# Side-chain replacements in a minibinder against a bacterial four helix bundle protein

The target was a bacterial four helix bundle protein.

Target sequence: MKEVRFRFKNFKVYQDAKKFCKFCRGIVKEYIEPIDKDLASQIKRALHSLVLNIAEGAADNSDVEFARFLGISIRSVYETVAGFDLAVLYELISDEINEKIEADAHELVKQLSAFRNSLKSD

Starting binder sequence: MSAYQEFARRLVRDPDYRGLTDGQVRALPLIISPEDAKQLPGYDPNSEADKERLRAAVREALAEEARQ

Modelled complex:
Amino acid sequence: MKEVRFRFKNFKVYQDAKKFCKFCRGIVKEYIEPIDKDLASQIKRALHSLVLNIAEGAADNSDVEFARFLGISIRSVYETVAGFDLAVLYELISDEINEKIEADAHELVKQLSAFRNSLKSD
Amino acid sequence: MSAYQEFARRLVRDPDYRGLTDGQVRALPLIISPEDAKQLPGYDPNSEADKERLRAAVREALAEEARQ
């Protein structure tokens, strides 16, 4: 039986997901949560799902299962983007803030997709 | 022995990176922490050539370990 190690904490993609999560949570706390607690809660759940599913995928799973969890993380980024799109509609955040979020989200989805595709090759 | 070869040999023996599957080797630029990547002089994580050089070095190191 191998020693239990939490290897995912070192993964670049996991660290990048945490940075995205932290940045977005700051926006939620400053601009959304004071006015729309329900939307804030839903965005925070999506942000946590993004990060936690990378960790679950990295458990002693096969590459197939790892790829499945990365798919969930990708969908959670989409849910996050949609939540901030609503925040723009509700005039809670500016277009400039949302453009930064979407740019960072786009880059993170590219990383997660490349990771997932690498696991599914062959 | 190149810096890439020395780095790869240490990496595959590191408990955080042991047992990489072929799929995980392909994903290596997204797996290796920024802190560990800094130990590889000259490595540019945005360079496709450097990423492939790293993968090749790690594949060789894993093959060496498998022969032991």
């Amino acid at each position: 039986m191998k020693e239990v190690r939490f290897r995912f904490k070192n993964f670049k993609v996991y660290q990048d997901a945490k940075k995205f999560c932290k940045f977005c949570r700051g926006i939620v706390k400053e601009y959304i949560e004071p006015i729309d607690k329900d939307l804030a809660s839903q965005i925070k759940r999506a942000l946590h799902s993004l990060v936690l599913n990378i960790a679950e995928g990295a458990a002693d799973n096969s590459d197939v299962e790892f790829a499945r969890f990365l798919g969930i993380s990708i969908r959670s980024v989409y849910e996050t983007v949609a939540g901030f799109d609503l925040a723009v509609l509700y005039e809670l955040i500016s277009d400039e803030i949302n453009e930064k979020i979407e740019a960072d989200a786009h880059e993170l989805v590219k990383q997660l997709s490349a990771f997932r595709n690498s696991l599914k090759s062959d | 022995m190149s810096a890439y070869q020395e780095f790869a040999r240490r990496l595959v023996r590191d408990p955080d990176y042991r047992g990489l599957t072929d799929g995980q080797v392909r994903a290596l630029p997204l797996i290796i922490s920024p802190e560990d990547a800094k130990q590889l002089p000259g490595y540019d994580p945005n360079s496709e050539a450097d990423k492939e050089r790293l993968r090749a070095a790690v594949r060789e190191a894993l093959a060496e370990e498998a022969r032991q």

All structures and binding changes described here were computed predictions, not measurements.

(1) Glutamate in place of binder Asp16 gave a poorer predicted binder than the starting design, which remained the template, the best design so far. From its loop, Asp16 had formed a salt bridge with target Arg5 and a hydrogen bond to target Asn10. The mutant could not be placed reliably on the target. Since the charge was unchanged, the extra methylene group was probably hard to accommodate.

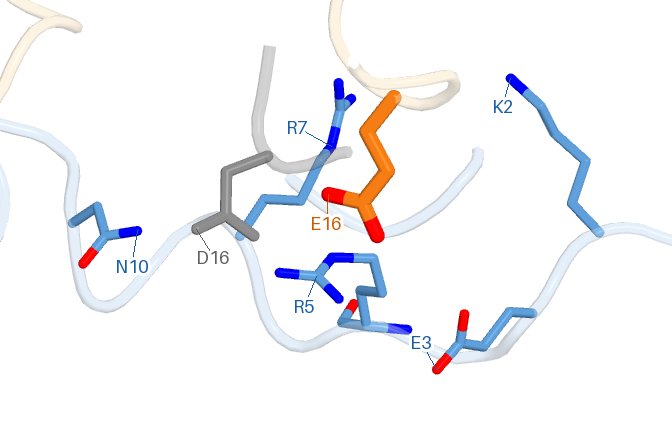
Glutamate (orange) in place of binder Asp16 (gray), overlaid on the template pose, with target residues including Arg5, Arg7 and Asn10 in blue. Here and below, any dashes link polar atoms that lie close in one sampled model; only those that persist from model to model count as bonds in the text.

(2) With alanine in place of binder Asp16, predicted binding was essentially unchanged, and the template was kept. Alanine gave up both polar contacts and rested against target Val4, while binder Pro15 and Gln24 lost their contacts with target Arg5 and Asp63, respectively. The salt bridge therefore seemed dispensable, or at least exchangeable for nonpolar packing.

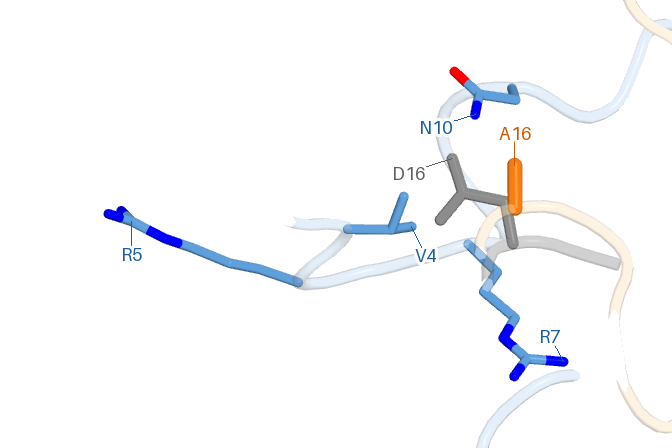
Alanine in place of binder Asp16, with target Val4, Arg5, Arg7 and Asn10.

(3) A mutant binder with leucine in place of Gln24, glycine in place of Leu30, leucine in place of Gln39 and valine in place of Ala56 was disfavored by the calculation. Its bound position was uncertain. In the template's second helix, Gln24 had hydrogen-bonded to target Asp63, and Leu30 had lain against target Gln111, Ala114 and Phe115. The other two residues had no consistent target contact, making positions 24 and 30 the likelier causes.

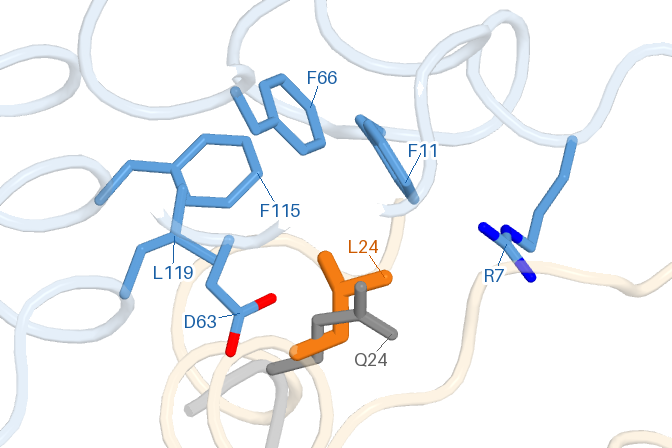
Leucine in place of binder Gln24, with target Arg7, Asp63, Phe66 and nearby residues.

(4) Threonine in place of binder Pro15, glutamine in place of Arg18, isoleucine in place of Arg26 and phenylalanine in place of Leu30 together made predicted binding far weaker. The original residues had all met the target, at sites including Arg5, Arg7, Ser118 and Phe115, respectively. No dependable model of the complex emerged, and the loss could not be assigned to one replacement.

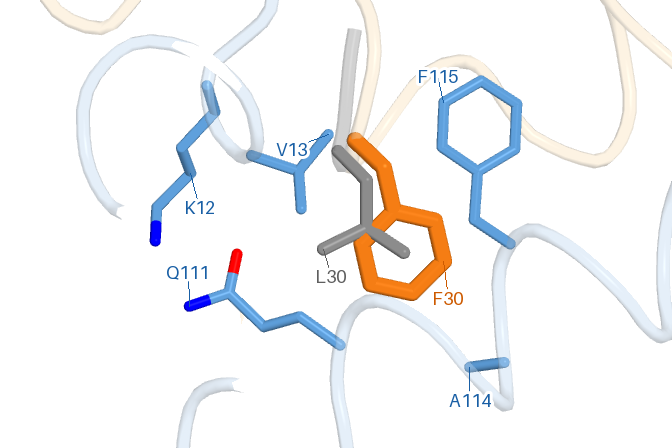
Phenylalanine in place of binder Leu30, with target Lys12, Val13, Gln111, Ala114 and Phe115.

(5) The combination of tyrosine in place of binder Pro15, leucine in place of Asp16 and glutamate in place of both Arg18 and Leu30 was predicted to destabilize the complex greatly. The binding geometry was left undefined. Remodelling the loop that had met target Arg5, Arg7 and Asn10 may have contributed, as may placing a charge where leucine had covered target Phe115.

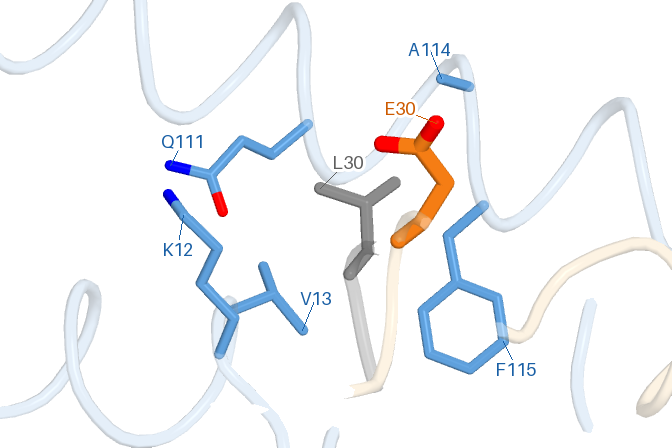
Glutamate in place of binder Leu30, with target Lys12, Val13, Gln111, Ala114 and Phe115.

(6) Lysine in place of binder Arg18 was neither favored nor disfavored by the calculation, and was not carried forward. Both residues made a hydrogen bond to target Arg7 through their own backbone, which plausibly explained why one long, basic side chain served as well as the other.

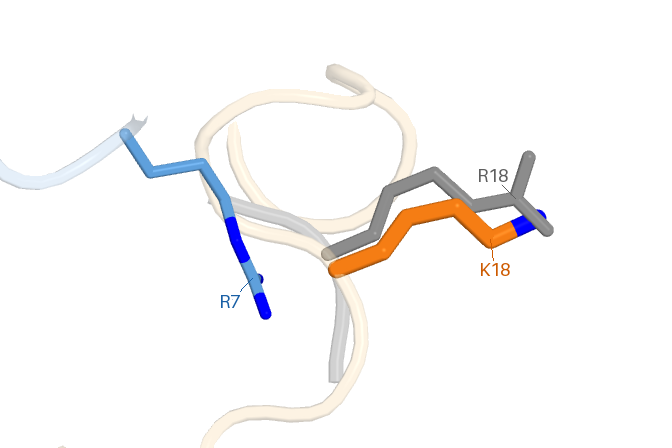
Lysine in place of binder Arg18, with target Arg7.

(7) Valine in place of binder Gly23 produced a far poorer predicted binder. The glycine, in the second helix, had only grazed target Asp63, Ser118 and Leu119, and the mutant had no well-defined bound position. Having no side chain may have let the helix approach the target closely, in a way that a branched valine would obstruct.

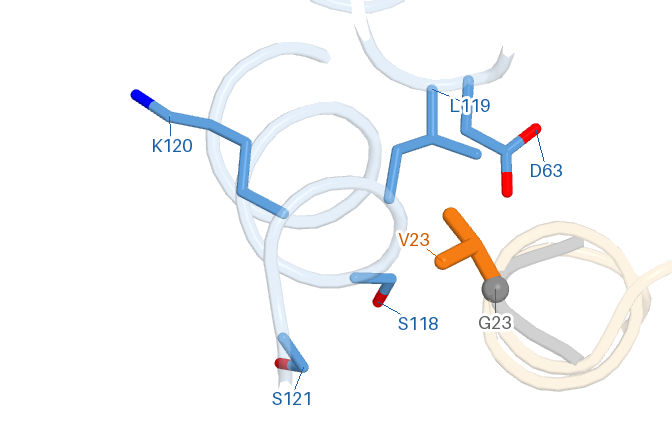
Valine in place of binder Gly23, overlaid on the template pose, with target Asp63 and Ser118 through Ser121.

(8) Glutamine in place of binder Leu30 was predicted to stabilize the complex, and this mutant became the template. The main-chain hydrogen bonds with target Lys12 and Val13 persisted, as did packing against target Gln111 and Phe115, while the contact with target Ala114 disappeared. A neutral amide may have suited this partly polar surface, but no new contact accounted for the gain.

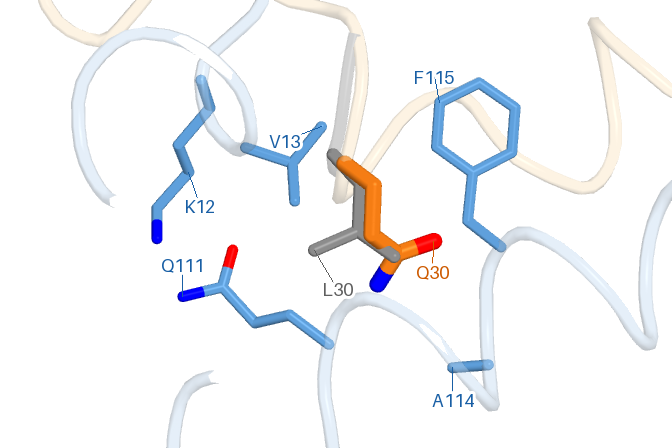
Glutamine in place of binder Leu30, with target Lys12, Val13, Gln111, Ala114 and Phe115.

(9) With asparagine in place of binder Arg26, predicted binding was weaker. The arginine, in the second helix, had leaned on target Ser118 and hydrogen-bonded to its backbone. Asparagine still touched that serine, but bonded to it through the binder's main chain instead. The shorter reach or the missing positive charge may have been responsible.

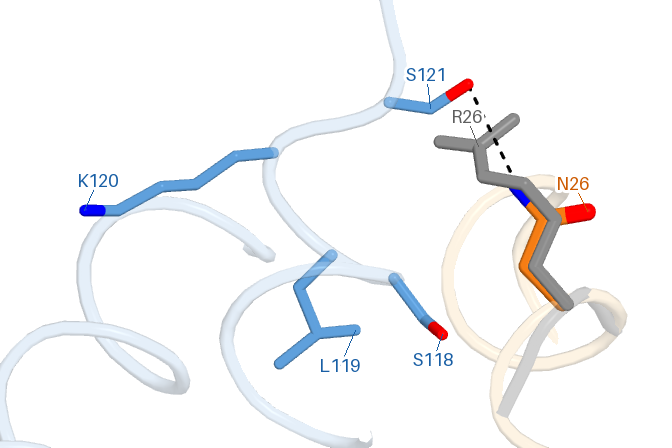
Asparagine in place of binder Arg26, with target Ser118 through Ser121.

(10) Glycine in place of binder Ala27 was favored by the calculation and joined Gln30 in the template. Alanine had rested on target Phe115, whereas glycine made a backbone hydrogen bond to target Ser118. Binder Gln30 gained a hydrogen bond to target Gln111, and binder Tyr17 and Asp36 took over from Asp16 in bonding to target Asn10. Although glycine usually costs helix stability, removing the methyl group apparently let the binder settle into a better fit.

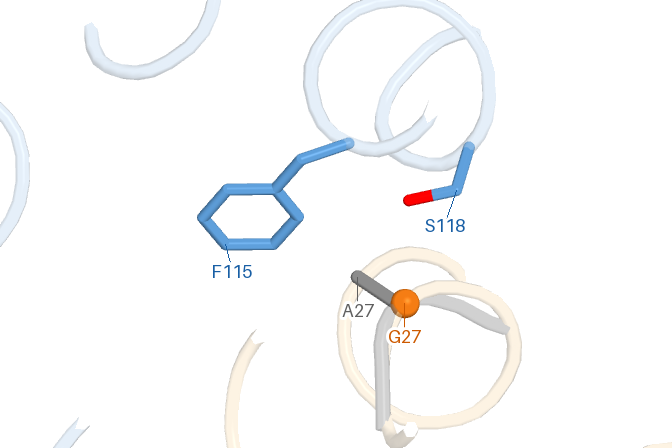
Glycine in place of binder Ala27, with target Phe115 and Ser118.

(11) A mutant carrying isoleucine in place of binder Pro15, arginine in place of Tyr17, lysine in place of Arg26 and alanine in place of Asp36 was a far poorer predicted binder. Its placement was too uncertain for contacts to be read. Both side chains that had hydrogen-bonded to target Asn10 were gone, along with the proline that had met target Arg5. The new Arg17 may also have been repelled by this basic stretch of the target, although no single cause was isolated.

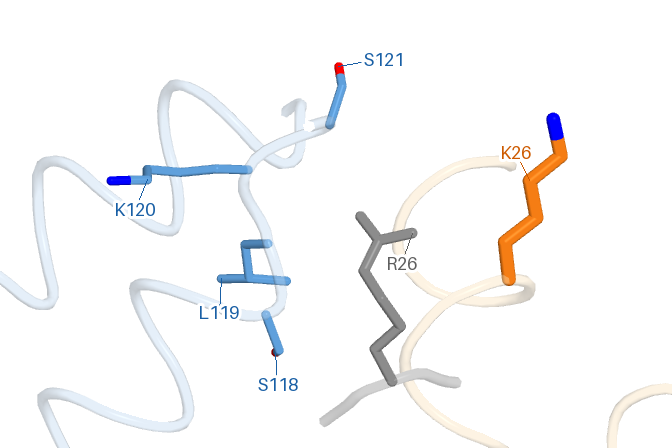
Lysine in place of binder Arg26, overlaid on the template pose, with target Ser118 through Ser121.

(12) Phenylalanine in place of binder Tyr17, aspartate in place of Gly27 and alanine in place of both Ser33 and Glu35 were, as a set, strongly disfavored by the calculation. No reliable bound arrangement was found. In the template, Tyr17 and Ser33 had contacted target Asn10, while Glu35 had no lasting partner on the target. An aspartate crowded against target Phe115 and Ser118 was a plausible cause, but its effect could not be separated from losses such as the tyrosine hydroxyl.

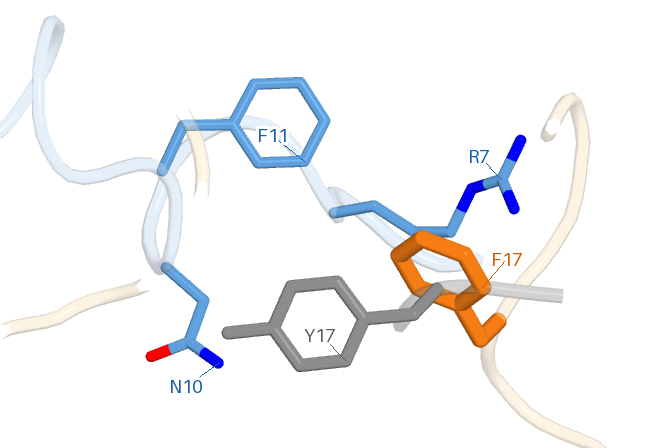
Phenylalanine in place of binder Tyr17, overlaid on the template pose, with target Arg7, Asn10 and Phe11.

(13) Glutamate in place of binder Ile31 made predicted binding much weaker. This second-helix isoleucine had nestled against target Phe11 and Phe115 while its backbone paired with that of target Lys12. The mutant lacked a settled binding mode, probably because a carboxylate is costly to remove from water and gains little from two aromatic rings.

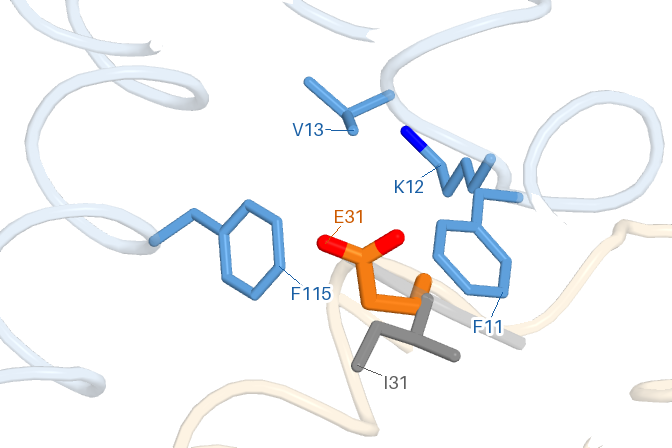
Glutamate in place of binder Ile31, overlaid on the template pose, with target Phe11, Lys12, Val13 and Phe115.

(14) Lysine in place of binder Arg26, on its own, left predicted binding about the same, and the template stood. Lysine kept the packing against target Ser118 and exchanged the hydrogen bond to its backbone for a salt bridge with target Asp122. Set beside the asparagine result, this suggested that either long, basic residue would serve, and that lysine alone was unlikely to explain mutant 11.

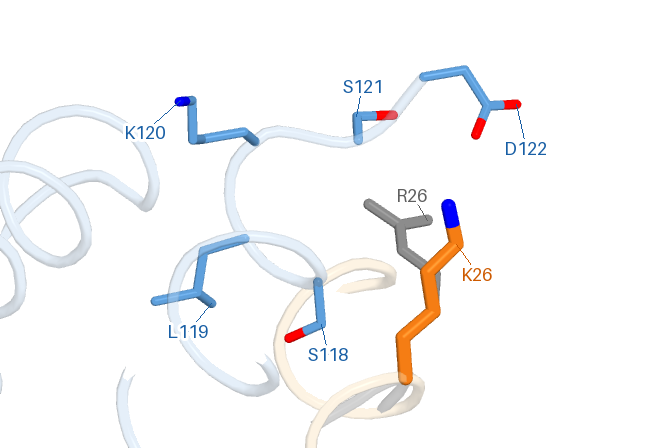
Lysine in place of binder Arg26, with target Ser118 through Asp122.

(15) Glutamate in place of binder Gln24, lysine in place of Arg26 and valine in place of both Asp36 and Lys51 gave a better predicted binder, and all four entered the template. Binder Glu24 gave up the hydrogen bond to target Asp63, now a nearby like charge, but formed a salt bridge with target Arg7 and lay against target Phe66. Binder Lys26 touched target Ser118, and neither valine made a persistent target contact.

The hydrogen bond to target Asn10 passed from binder Tyr17 and Asp36 back to Asp16. Target Asp63 gained a bond from the backbone of binder Gly23 and lost its packing with binder Thr21, while binder Arg18 released target Arg7. The new salt bridge was an attractive explanation for the gain, but Glu24 was not introduced alone.

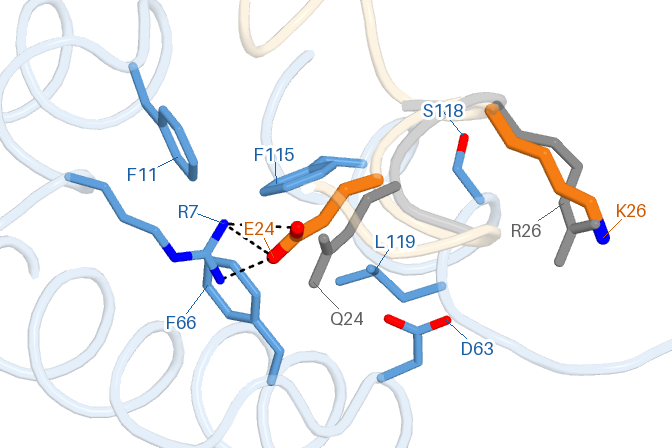
Glutamate in place of binder Gln24 and lysine in place of Arg26, with target residues including Arg7, Asp63, Phe66 and Ser118.

(16) Arginine in place of binder Gly23 was predicted to destabilize the complex severely. Whereas glycine had bonded to target Asp63, arginine reached the backbone of target Ala58, Ala59 and Asn61 with hydrogen bonds and rested on target Phe66. Binder Arg18 and Gly19 gained backbone bonds to target Arg7, but Pro15 and Asp16 in the same loop lost packing. Binder Thr21 lost its bond to target Asp63, which now lay near the like charge of binder Asp22. As with valine, added bulk seemed to displace the binder, at a cost the new bonds did not repay.

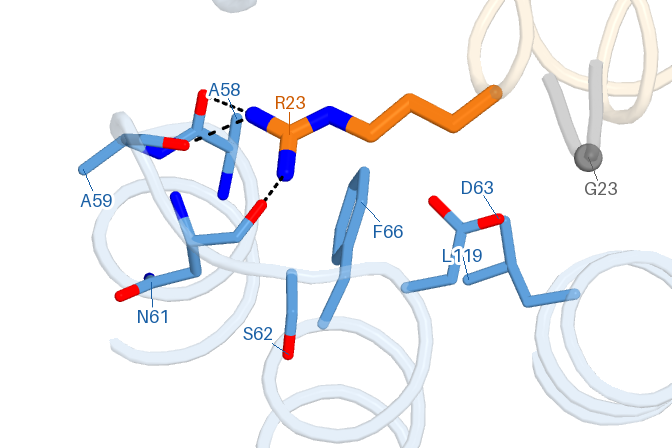
Arginine in place of binder Gly23, with target residues including Ala58, Ala59, Asn61, Asp63 and Phe66.

(17) Glutamate in place of binder Asp16, this time in the updated template, was again disfavored by the calculation. It retained the hydrogen bond to target Asn10 but lost the salt bridge with target Arg5 and the packing against target Arg7. Because alanine had been tolerated in the starting design, an awkward fit of the longer side chain seemed a better explanation than the missing salt bridge alone.

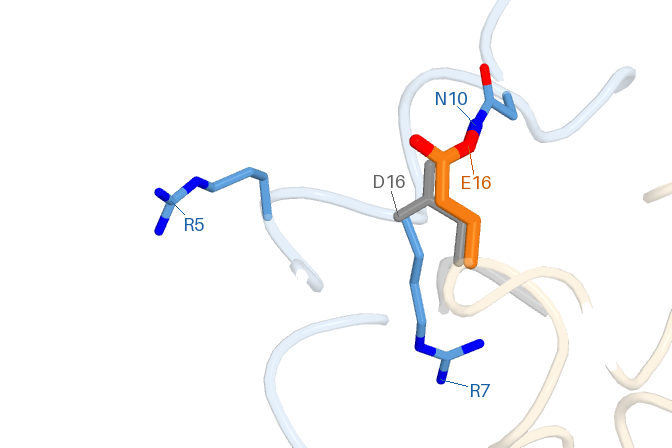
Glutamate in place of binder Asp16, with target Arg5, Arg7 and Asn10.

(18) With aspartate in place of binder Pro15, phenylalanine in place of Lys26 and alanine in place of both Gln30 and Ile31, predicted binding was far weaker. The mutant could not be positioned with any certainty. Two alanines could in principle keep the backbone pairing with target Lys12 and Val13, but would cover much less of target Phe11, Gln111 and Phe115. The changes facing target Arg5 and Ser118 may have added to the loss.

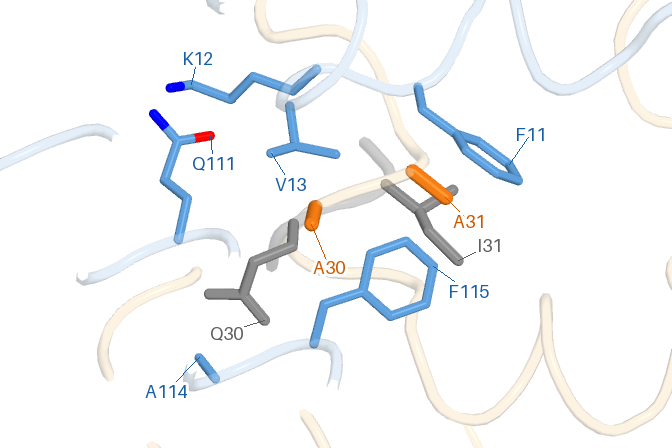
Alanine in place of binder Gln30 and Ile31, with target residues including Phe11, Lys12, Gln111 and Phe115.

(19) Glycine in place of binder Glu24 was heavily disfavored by the calculation. The salt bridge with target Arg7 and the packing against target Phe66 vanished, leaving only glancing contact with target Asp63 and Leu119. Binder Gly23 also lost its bond to target Asp63. This supported an important role for the side chain at position 24, although consecutive glycines may also have loosened the helix.

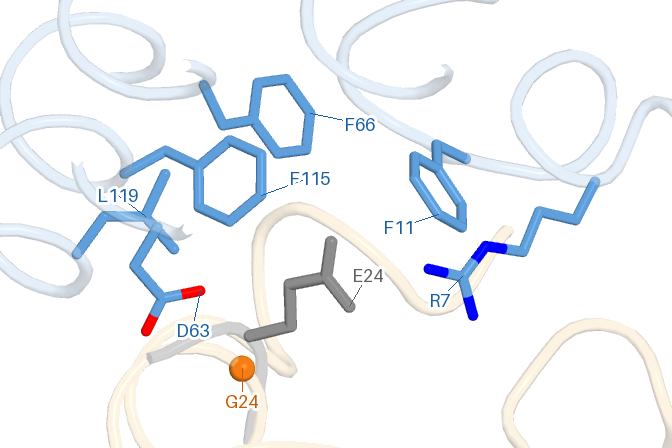
Glycine in place of binder Glu24, with target residues including Arg7, Asp63, Phe66 and Leu119.

The best design overall was mutant 15, a far better predicted binder than the starting design, with a confidently modelled interface. It carried glutamate in place of Gln24, lysine in place of Arg26, glycine in place of Ala27, glutamine in place of Leu30 and valine in place of both Asp36 and Lys51.

Final binder sequence: MSAYQEFARRLVRDPDYRGLTDGEVKGLPQIISPEVAKQLPGYDPNSEADVERLRAAVREALAEEARQ

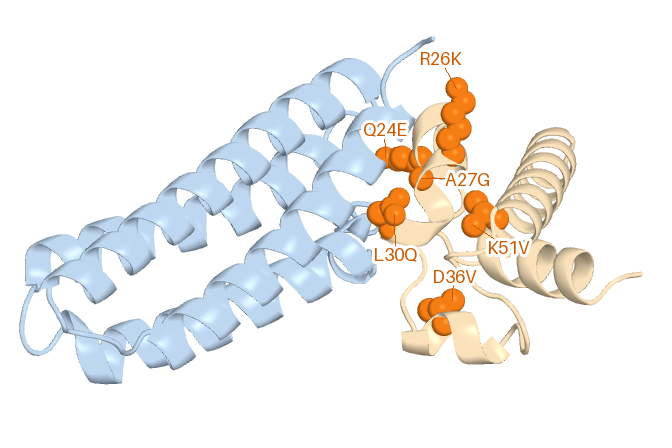
The final complex, with the target in pale blue, the binder in pale orange and the side chains that differ from the start as orange spheres.

The predictions favored an interface carried mainly by the binder's second helix. Binder positions 30 and 31 paired their backbone with target Lys12 and Val13, with glutamine preferred at 30, beside target Gln111, and hydrophobic isoleucine at 31, against target Phe11 and Phe115. Glycine was favored at binder positions 23 and 27, where space appeared tight. The best design had glutamate at 24, reaching target Arg7 and Phe66, and either lysine or arginine served at 26, beside target Ser118. In the binder's preceding loop, Pro15 and Asp16 met target Arg5 and Thr21 bonded to target Asp63, although alanine had been tolerated at 16.

As single replacements in the binder, the predictions disfavored bulk at 23, glycine at 24, asparagine at 26 and glutamate at 16 or 31. Mutants that changed several contacting residues in the loop and the helix at once were all far poorer predicted binders.